Interviewer: An aspartate on a helix of the target, a TusA family sulfurtransferase, meets both an arginine and a serine of our nanobody.

The target is: MSDIRPVEFDWSDECIDEADLQAIVDAYLRSDRERKDALCAAAGIAYIADTRGLRCPFPVREMRSVLISMSYGDKIVLLTDDPVAKIDIPHAVMEDSNYLRVRIGIETAEVFLIEKS

The starting nanobody is: QVQLVESGGGLVQAGGSLRLSCAASGRTSSLLVRGWFRQAPGKEREFVAAINGVFNETYYADSVKGRFTISRDNAKNTVYLQMNSLKPEDTAVYYCAASNDVYGDADDPEGYNYWGQGTQVTVSS

Here is the predicted structure of the unmutated complex.
């Protein structure tokens, strides 16, 4: 009864693992804006925040700004290449009572899958 | 993980029709591209059709264009292959497959991460 996602394109994904996150991010980074939106919708990801090139405190601020607008249970992805943000993001997620579901490294960034609590 | 289960195979007369189903279970983020391949005795596995559900694109082998239609029911997490105007040379084991690589070549079996067990289709003259 508390399912908050639309059922029309029900690619229900109750668990995105590291390999899926890697594939989603790789495709996202190769896509134009229209395809980026389609990919996020299909993967059940509400937003991807690409904060590469930004330094503390901006990656955490961007993450928090995005999460304020999300509904409970929404998943977002954050990319960062800032060594400080790699430490600060897990702490901020915990501090804000959200869930860090998956963490992977890719060639250009650390990637975090975060679920709004 | 992901499991794919084909059904709907059987014996059919030439000129007839058959609909194959591929039901998927497990996490759907691994199922972004769905394909059908087939393998006849003594031959290599060959591409039949694929659907990229993210970009809403379909692909067909030349030998089946106009006769076969791939479709997807997202609510049931199931992909169908409608096979019309069947010929004896369509006789094969049909396999469904899935990939999380939306930019991979749809006709390359090496690009598919998950495979079903196969369902036999036999077309008699």
């Amino acid at each position: 009864m508390s399912d908050i996602r639309p059922v029309e394109f029900d690619w229900s994904d109750e668990c995105i693992d590291e390999a899926d996150l890697q594939a989603i991010v790789d495709a996202y980074l190769r896509s134009d804006r229209e395809r980026k939106d389609a990919l996020c919708a299909a993967a059940g990801i509400a937003y991807i925040a690409d904060t590469r090139g930004l330094r503390c405190p901006f990656p955490v601020r961007e993450m928090r700004s995005v999460l304020i607008s999300m509904s409970y249970g929404d998943k977002i992805v954050l990319l960062t290449d800032d060594p400080v943000a790699k430490i600060d993001i897990p702490h901020a997620v915990m501090e804000d009572s959200n869930y860090l579901r998956v963490r992977i490294g890719i060639e250009t960034a650390e990637v975090f899958l975060i679920e709004k609590s | 993980q992901v499991q794919l289960v084909e059904s709907g195979g059987g014996l059919v007369q030439a000129g007839g029709s058959l609909r194959l189903s591929c039901a998927a279970s497990g996490r759907t983020s691994s199922l972004l591209v769905r394909g059908w391949f087939r393998q006849a005795p003594g031959k290599e596995r060959e591409f039949v059709a694929a659907i990229n559900g993210v970009f809403n694109e379909t692909y067909y082998a030349d030998s089946v264009k106009g006769r076969f239609t791939i479709s997807r029911d997202n609510a049931k997490n199931t992909v169908y292959l409608q096979m019309n105007s069947l010929k004896p040379e369509d006789t094969a084991v049909y396999y469904c497959a899935a990939s999380n690589d939306v930019y991979g070549d749809a006709d390359d079996p090496e690009g598919y991460n998950y495979w079903g067990q196969g369902t036999q289709v036999t077309v008699s003259s």

How do they fit together?

Designer: Every structure and outcome here comes from computation, not experiment. Numbering runs sequentially along each chain, without an antibody scheme. That aspartate is D20. In the binder's CDR1 loop, S30 hydrogen-bonds to it, and R27 forms salt bridges with it and D17. In CDR2, V54 rests on target A38, L39 and A42, while F55 and E57 engage target R35. In CDR3, Y103 reaches target A27, R30 and S31.

Interviewer: What do G53L, F55Y and E57Y do together in CDR2?

Designer: The variant scores below the start and has no reliable pose. G53 has no steady contact, but F55 lies against target R35 and E57 pairs with its charge. Losing that salt bridge may hurt, though the three mutations aren't separated here.

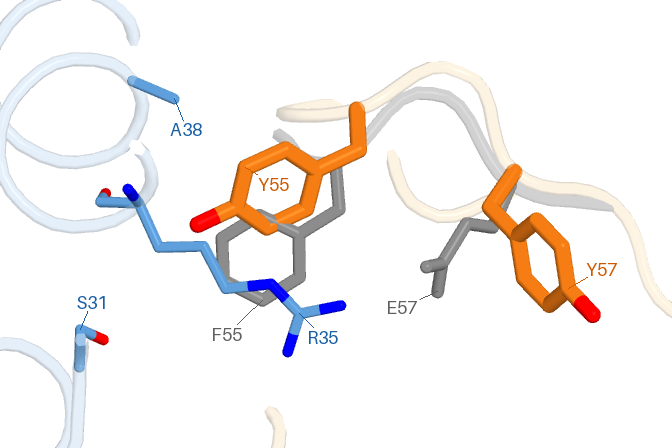
F55Y and E57Y are laid onto the earlier pose near target S31, R35 and A38, with old side chains gray, new ones orange and target residues blue. These views use one predicted model apiece and draw its polar contacts as dashes; the text counts only contacts that most of the models share.

Interviewer: And T28Y, in CDR1?

Designer: It is predicted to bind better and becomes the working design. Threonine hydrogen-bonds to the backbone of target S12. In a shifted pose, tyrosine lies against target W11, E14 and A42, with a backbone hydrogen bond to E14. The ring probably buries more surface.

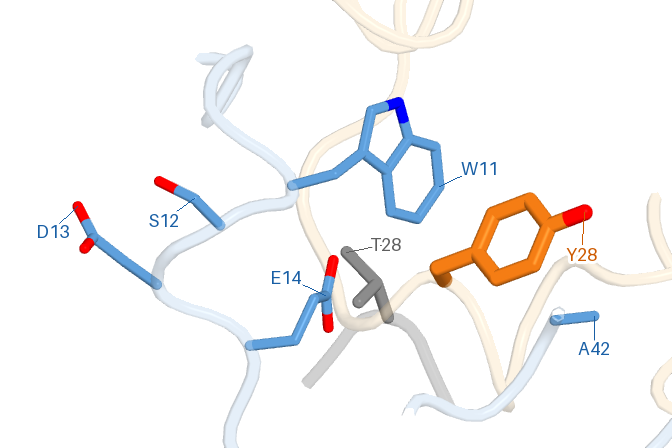
T28Y is shown with target W11, S12, E14 and A42.

Interviewer: What about N100S in CDR3?

Designer: The calculation disfavors it. Asparagine sits against target A23, and with the shorter serine the binder cannot be placed confidently, so the cause is unclear.

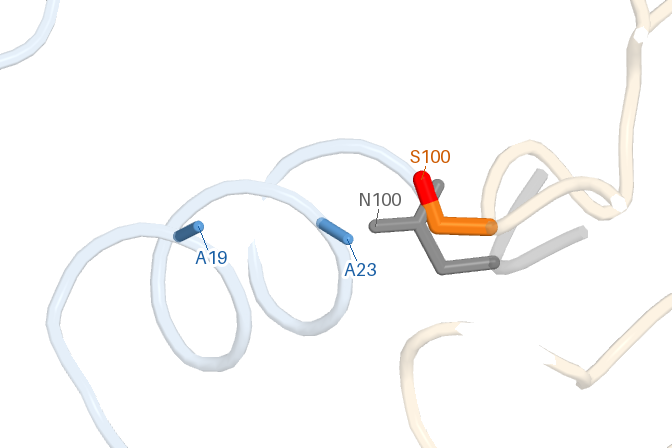
N100S appears beside target A19 and A23.

Interviewer: How does L32F in CDR1 fare?

Designer: It scores above the working design and is kept. Leucine has no steady partner, whereas phenylalanine reaches target I24 and A42, plausibly covering a hydrophobic patch. The pose shifts, and binder S29 loses its packing against target D20.

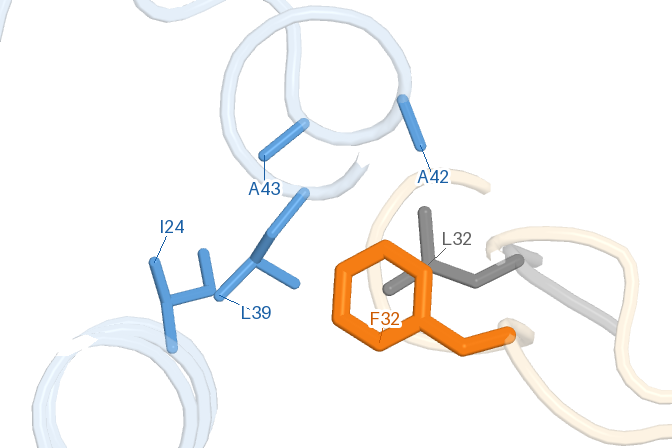
L32F is shown with target I24, L39, A42 and A43.

Interviewer: Suppose we combine R27T, S29F and Y103F?

Designer: That is predicted to bind far worse, with no dependable pose. S29 only grazes the target, but R27T removes the charge paired with target D17 and D20, and Y103F removes the hydroxyl that likely bonds to target S31. Either loss, or the bulk at 29, could be responsible.

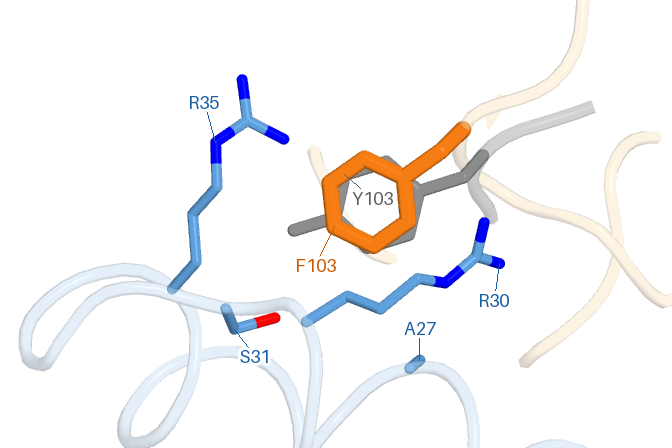
Y103F appears with target A27, R30, S31 and R35.

Interviewer: And Y28T, S29I and N113D?

Designer: The calculation favors this set, and all three carry forward. Y28, by now resting on target F9, reverts to a threonine that touches target W11. Where serine made only glancing contact, I29 presses against target W11, D20 and I24, which suggests useful nonpolar burial. The pose moves, and binder F32 leaves target I24. Position 113 in CDR3 has no steady contact either way. No single mutation can take the credit.

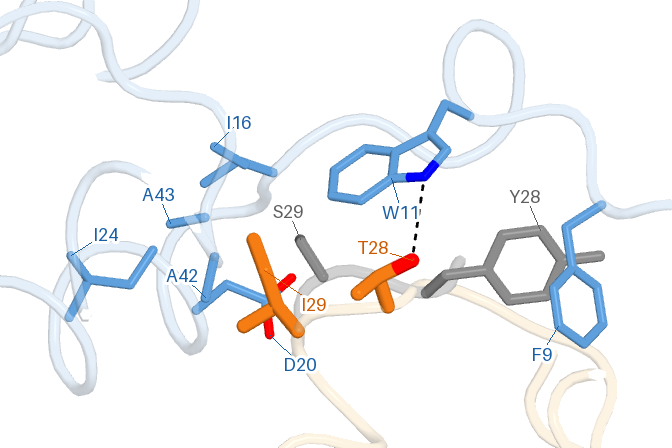
Y28T and S29I are shown with target F9, W11, D20 and I24.

Interviewer: What if N100S is paired with V102A in CDR3?

Designer: The pair is predicted to bind better and joins the working design. Both smaller side chains only brush the target, at A23 and A27, much as before. As the pose shifts, binder S30 regains its hydrogen bond to target D20 and R27 settles against target D17, while binder T28, I29 and F32 lose some packing. Perhaps a trimmer CDR3 lets CDR1 seat differently. Since N100S alone was disfavored earlier, its effect may depend on its surroundings, or V102A may outweigh it.

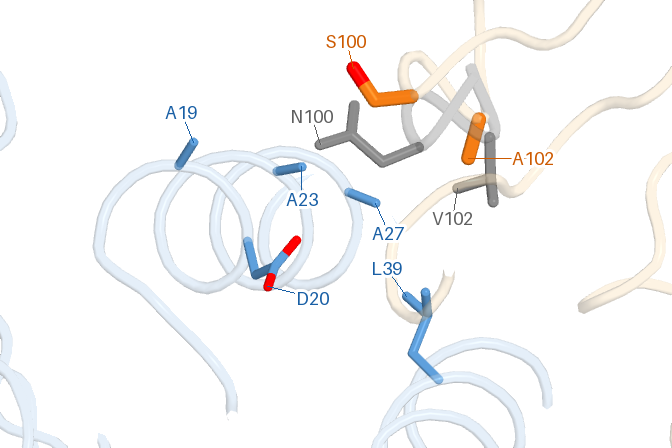
N100S and V102A appear near target A19, D20, A23 and A27.

Interviewer: Back in CDR2, what does F55N do?

Designer: It scores far below the working design. Phenylalanine lies against target R35 and L39, and the asparagine variant has no trustworthy pose. A small polar amide probably cannot replace that broad surface.

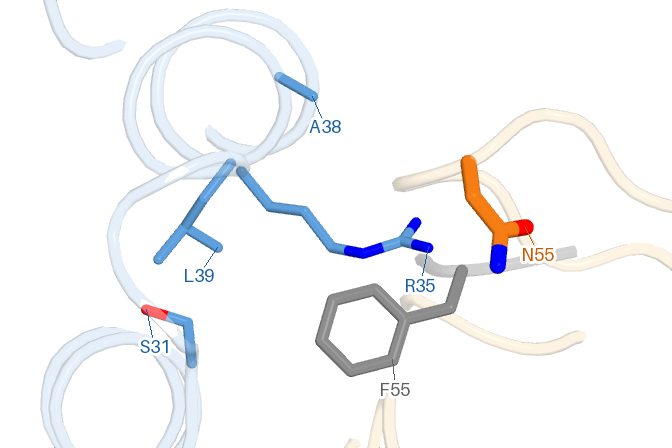
F55N is shown with target S31, R35, A38 and L39.

Interviewer: And F55L?

Designer: This too is predicted to bind far worse, again without a reliable placement. Hydrophobicity alone seems insufficient, and a flat aromatic face may suit target R35 better than a branched chain.

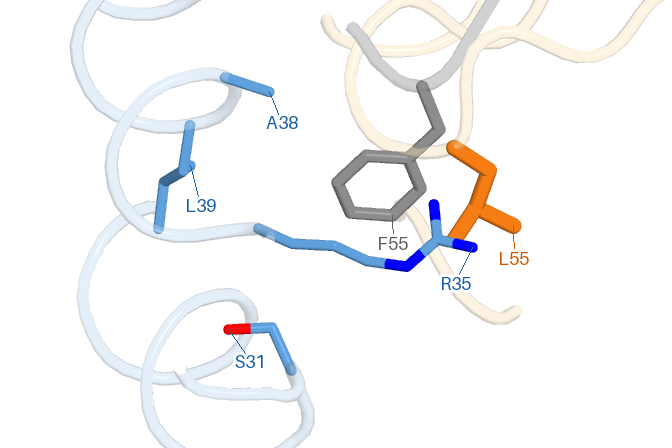
F55L appears beside target R35, A38 and L39.

Interviewer: What about E57Y with Y103A?

Designer: The calculation strongly disfavors them, leaving the pose uncertain. E57Y removes the salt bridge to target R35. Y103A removes a side chain that covers target A27, R30 and R35 and hydrogen-bonds to S31 and R35. Both losses plausibly matter, in unknown shares.

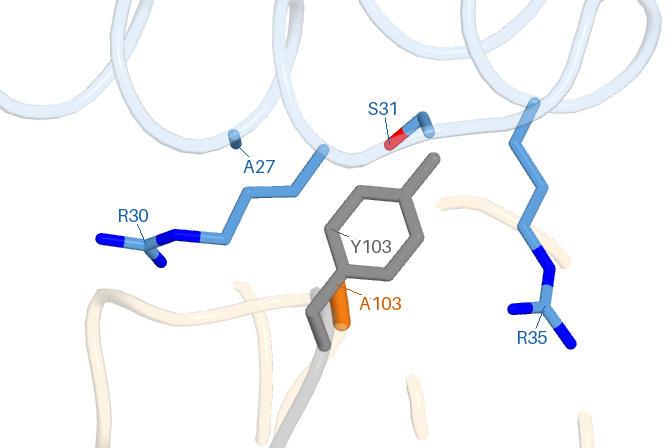
Y103A is shown with target A27, R30, S31 and R35.

Interviewer: How does G53L do alone?

Designer: It scores above the working design and is kept. Neither residue steadily touches the target, so contacts don't explain the gain. It hints that F55Y or E57Y caused the earlier triple's setback, though the rest of the binder has changed since.

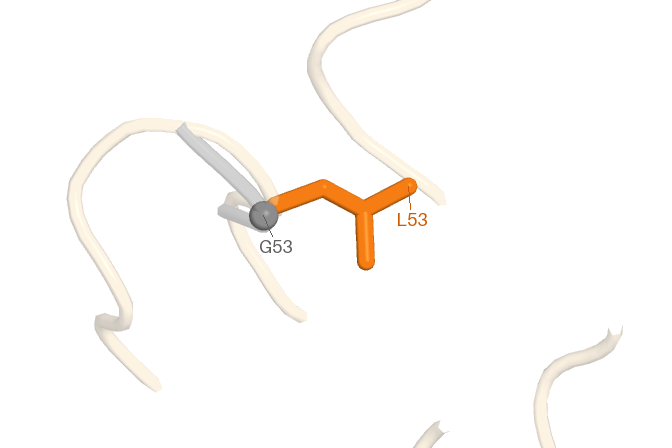
G53L is shown with no target residue close enough to draw.

Interviewer: And R27Y with F32W?

Designer: Together they are predicted to bind worse. Tyrosine spreads over target E14, C15, I16 and D20, bonding to the backbone of C15 and I16, but gives up arginine's salt bridges. Tryptophan adds target A27 to the A23, I24 and L39 that F32 now touches. In the shifted pose, binder I29 leaves target I16. The extra packing may not repay the lost charge pairing.

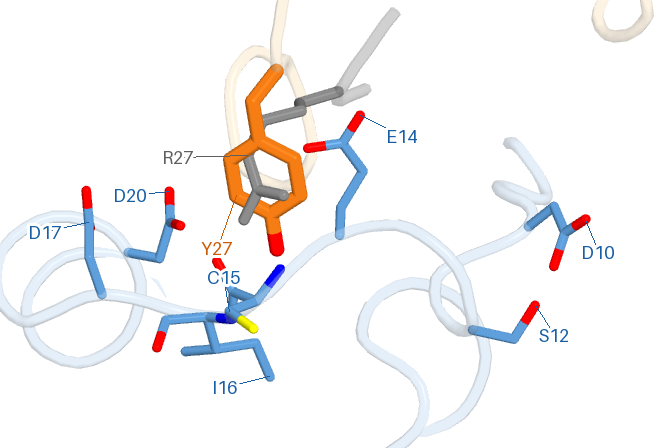
R27Y appears with target E14, C15, I16, D17 and D20.

Interviewer: What happens with S30D in CDR1?

Designer: It scores far below the working design, with no convincing pose. Serine hydrogen-bonds to target D20, and an aspartate there would probably repel that carboxylate.

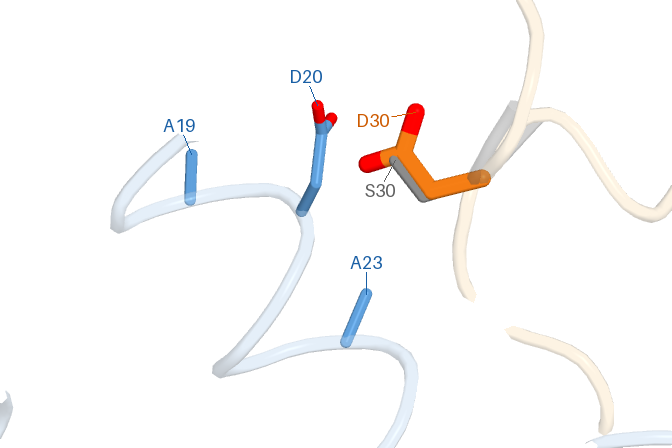
S30D is shown near target A19, D20 and A23.

Interviewer: And G111A in CDR3?

Designer: It scores about the same and isn't adopted. Neither glycine nor alanine has a steady target contact there.

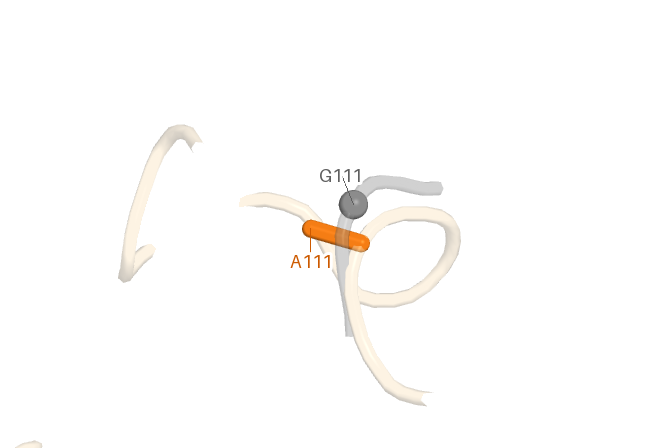
G111A appears with no target residue near enough to draw.

Interviewer: What does S30Y do?

Designer: It is strongly disfavored by the calculation. Tyrosine still touches target D20 but loses the hydrogen bond. The pose shifts, with binder I29 trading target I16 and A43 for W11. The long ring presumably puts its hydroxyl out of position.

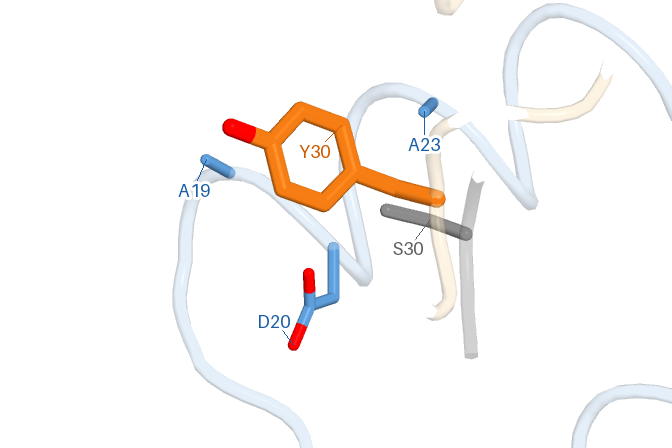
S30Y is shown beside target A19, D20 and A23.

Interviewer: And F55Q?

Designer: That variant is predicted to bind far worse and cannot be placed reliably. Glutamine is longer than asparagine, yet apparently no substitute for a ring against target R35 and L39.

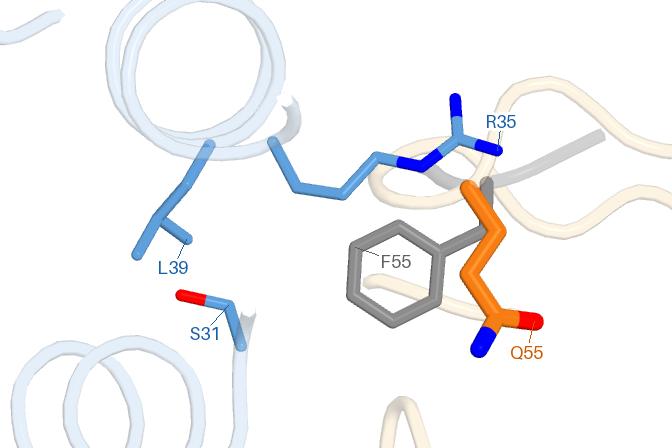
F55Q appears with target S31, R35 and L39.

Interviewer: Which design comes out best overall?

Designer: The one carrying S29I, L32F, G53L, N100S, V102A and N113D, with position 28 back to threonine. It scores far above the start, and its interface is predicted with confidence.

Its sequence is: QVQLVESGGGLVQAGGSLRLSCAASGRTISLFVRGWFRQAPGKEREFVAAINLVFNETYYADSVKGRFTISRDNAKNTVYLQMNSLKPEDTAVYYCAASSDAYGDADDPEGYDYWGQGTQVTVSS

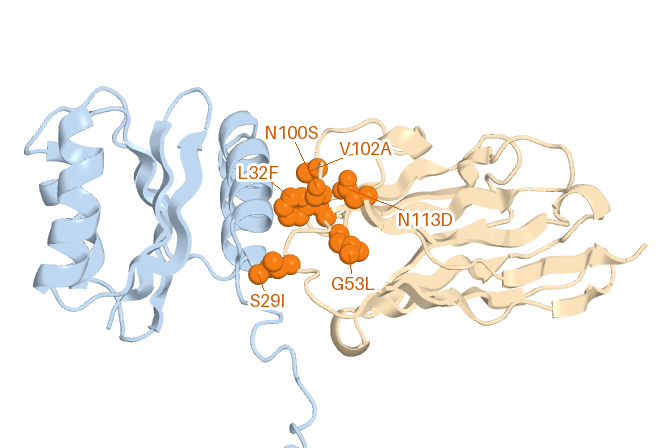
The final complex has the target in pale blue and the binder in pale orange, with side chains that differ from the start as orange spheres.

Interviewer: So what does this target want from a binder?

Designer: The predictions favor a positive charge at binder 27 for target D17 and D20, and a small hydrogen-bond donor at 30 for D20. They favor nonpolar side chains nearby: I29 against target I16 and A43, F32 against A23, I24 and L39, and V54, never varied, against A38, L39 and A42. Around target R35, they favor the binder's aromatic F55, acidic E57, and Y103 with its ring and hydroxyl. The evidence for 27, 29, 57 and 103 comes only from combined mutations. Leucine at 53 and the small pair at 100 and 102 are favored despite little direct contact. By these calculations, avoid acid or bulk at 30, avoid losing the ring at 55, and be wary of trading salt bridges for more packing.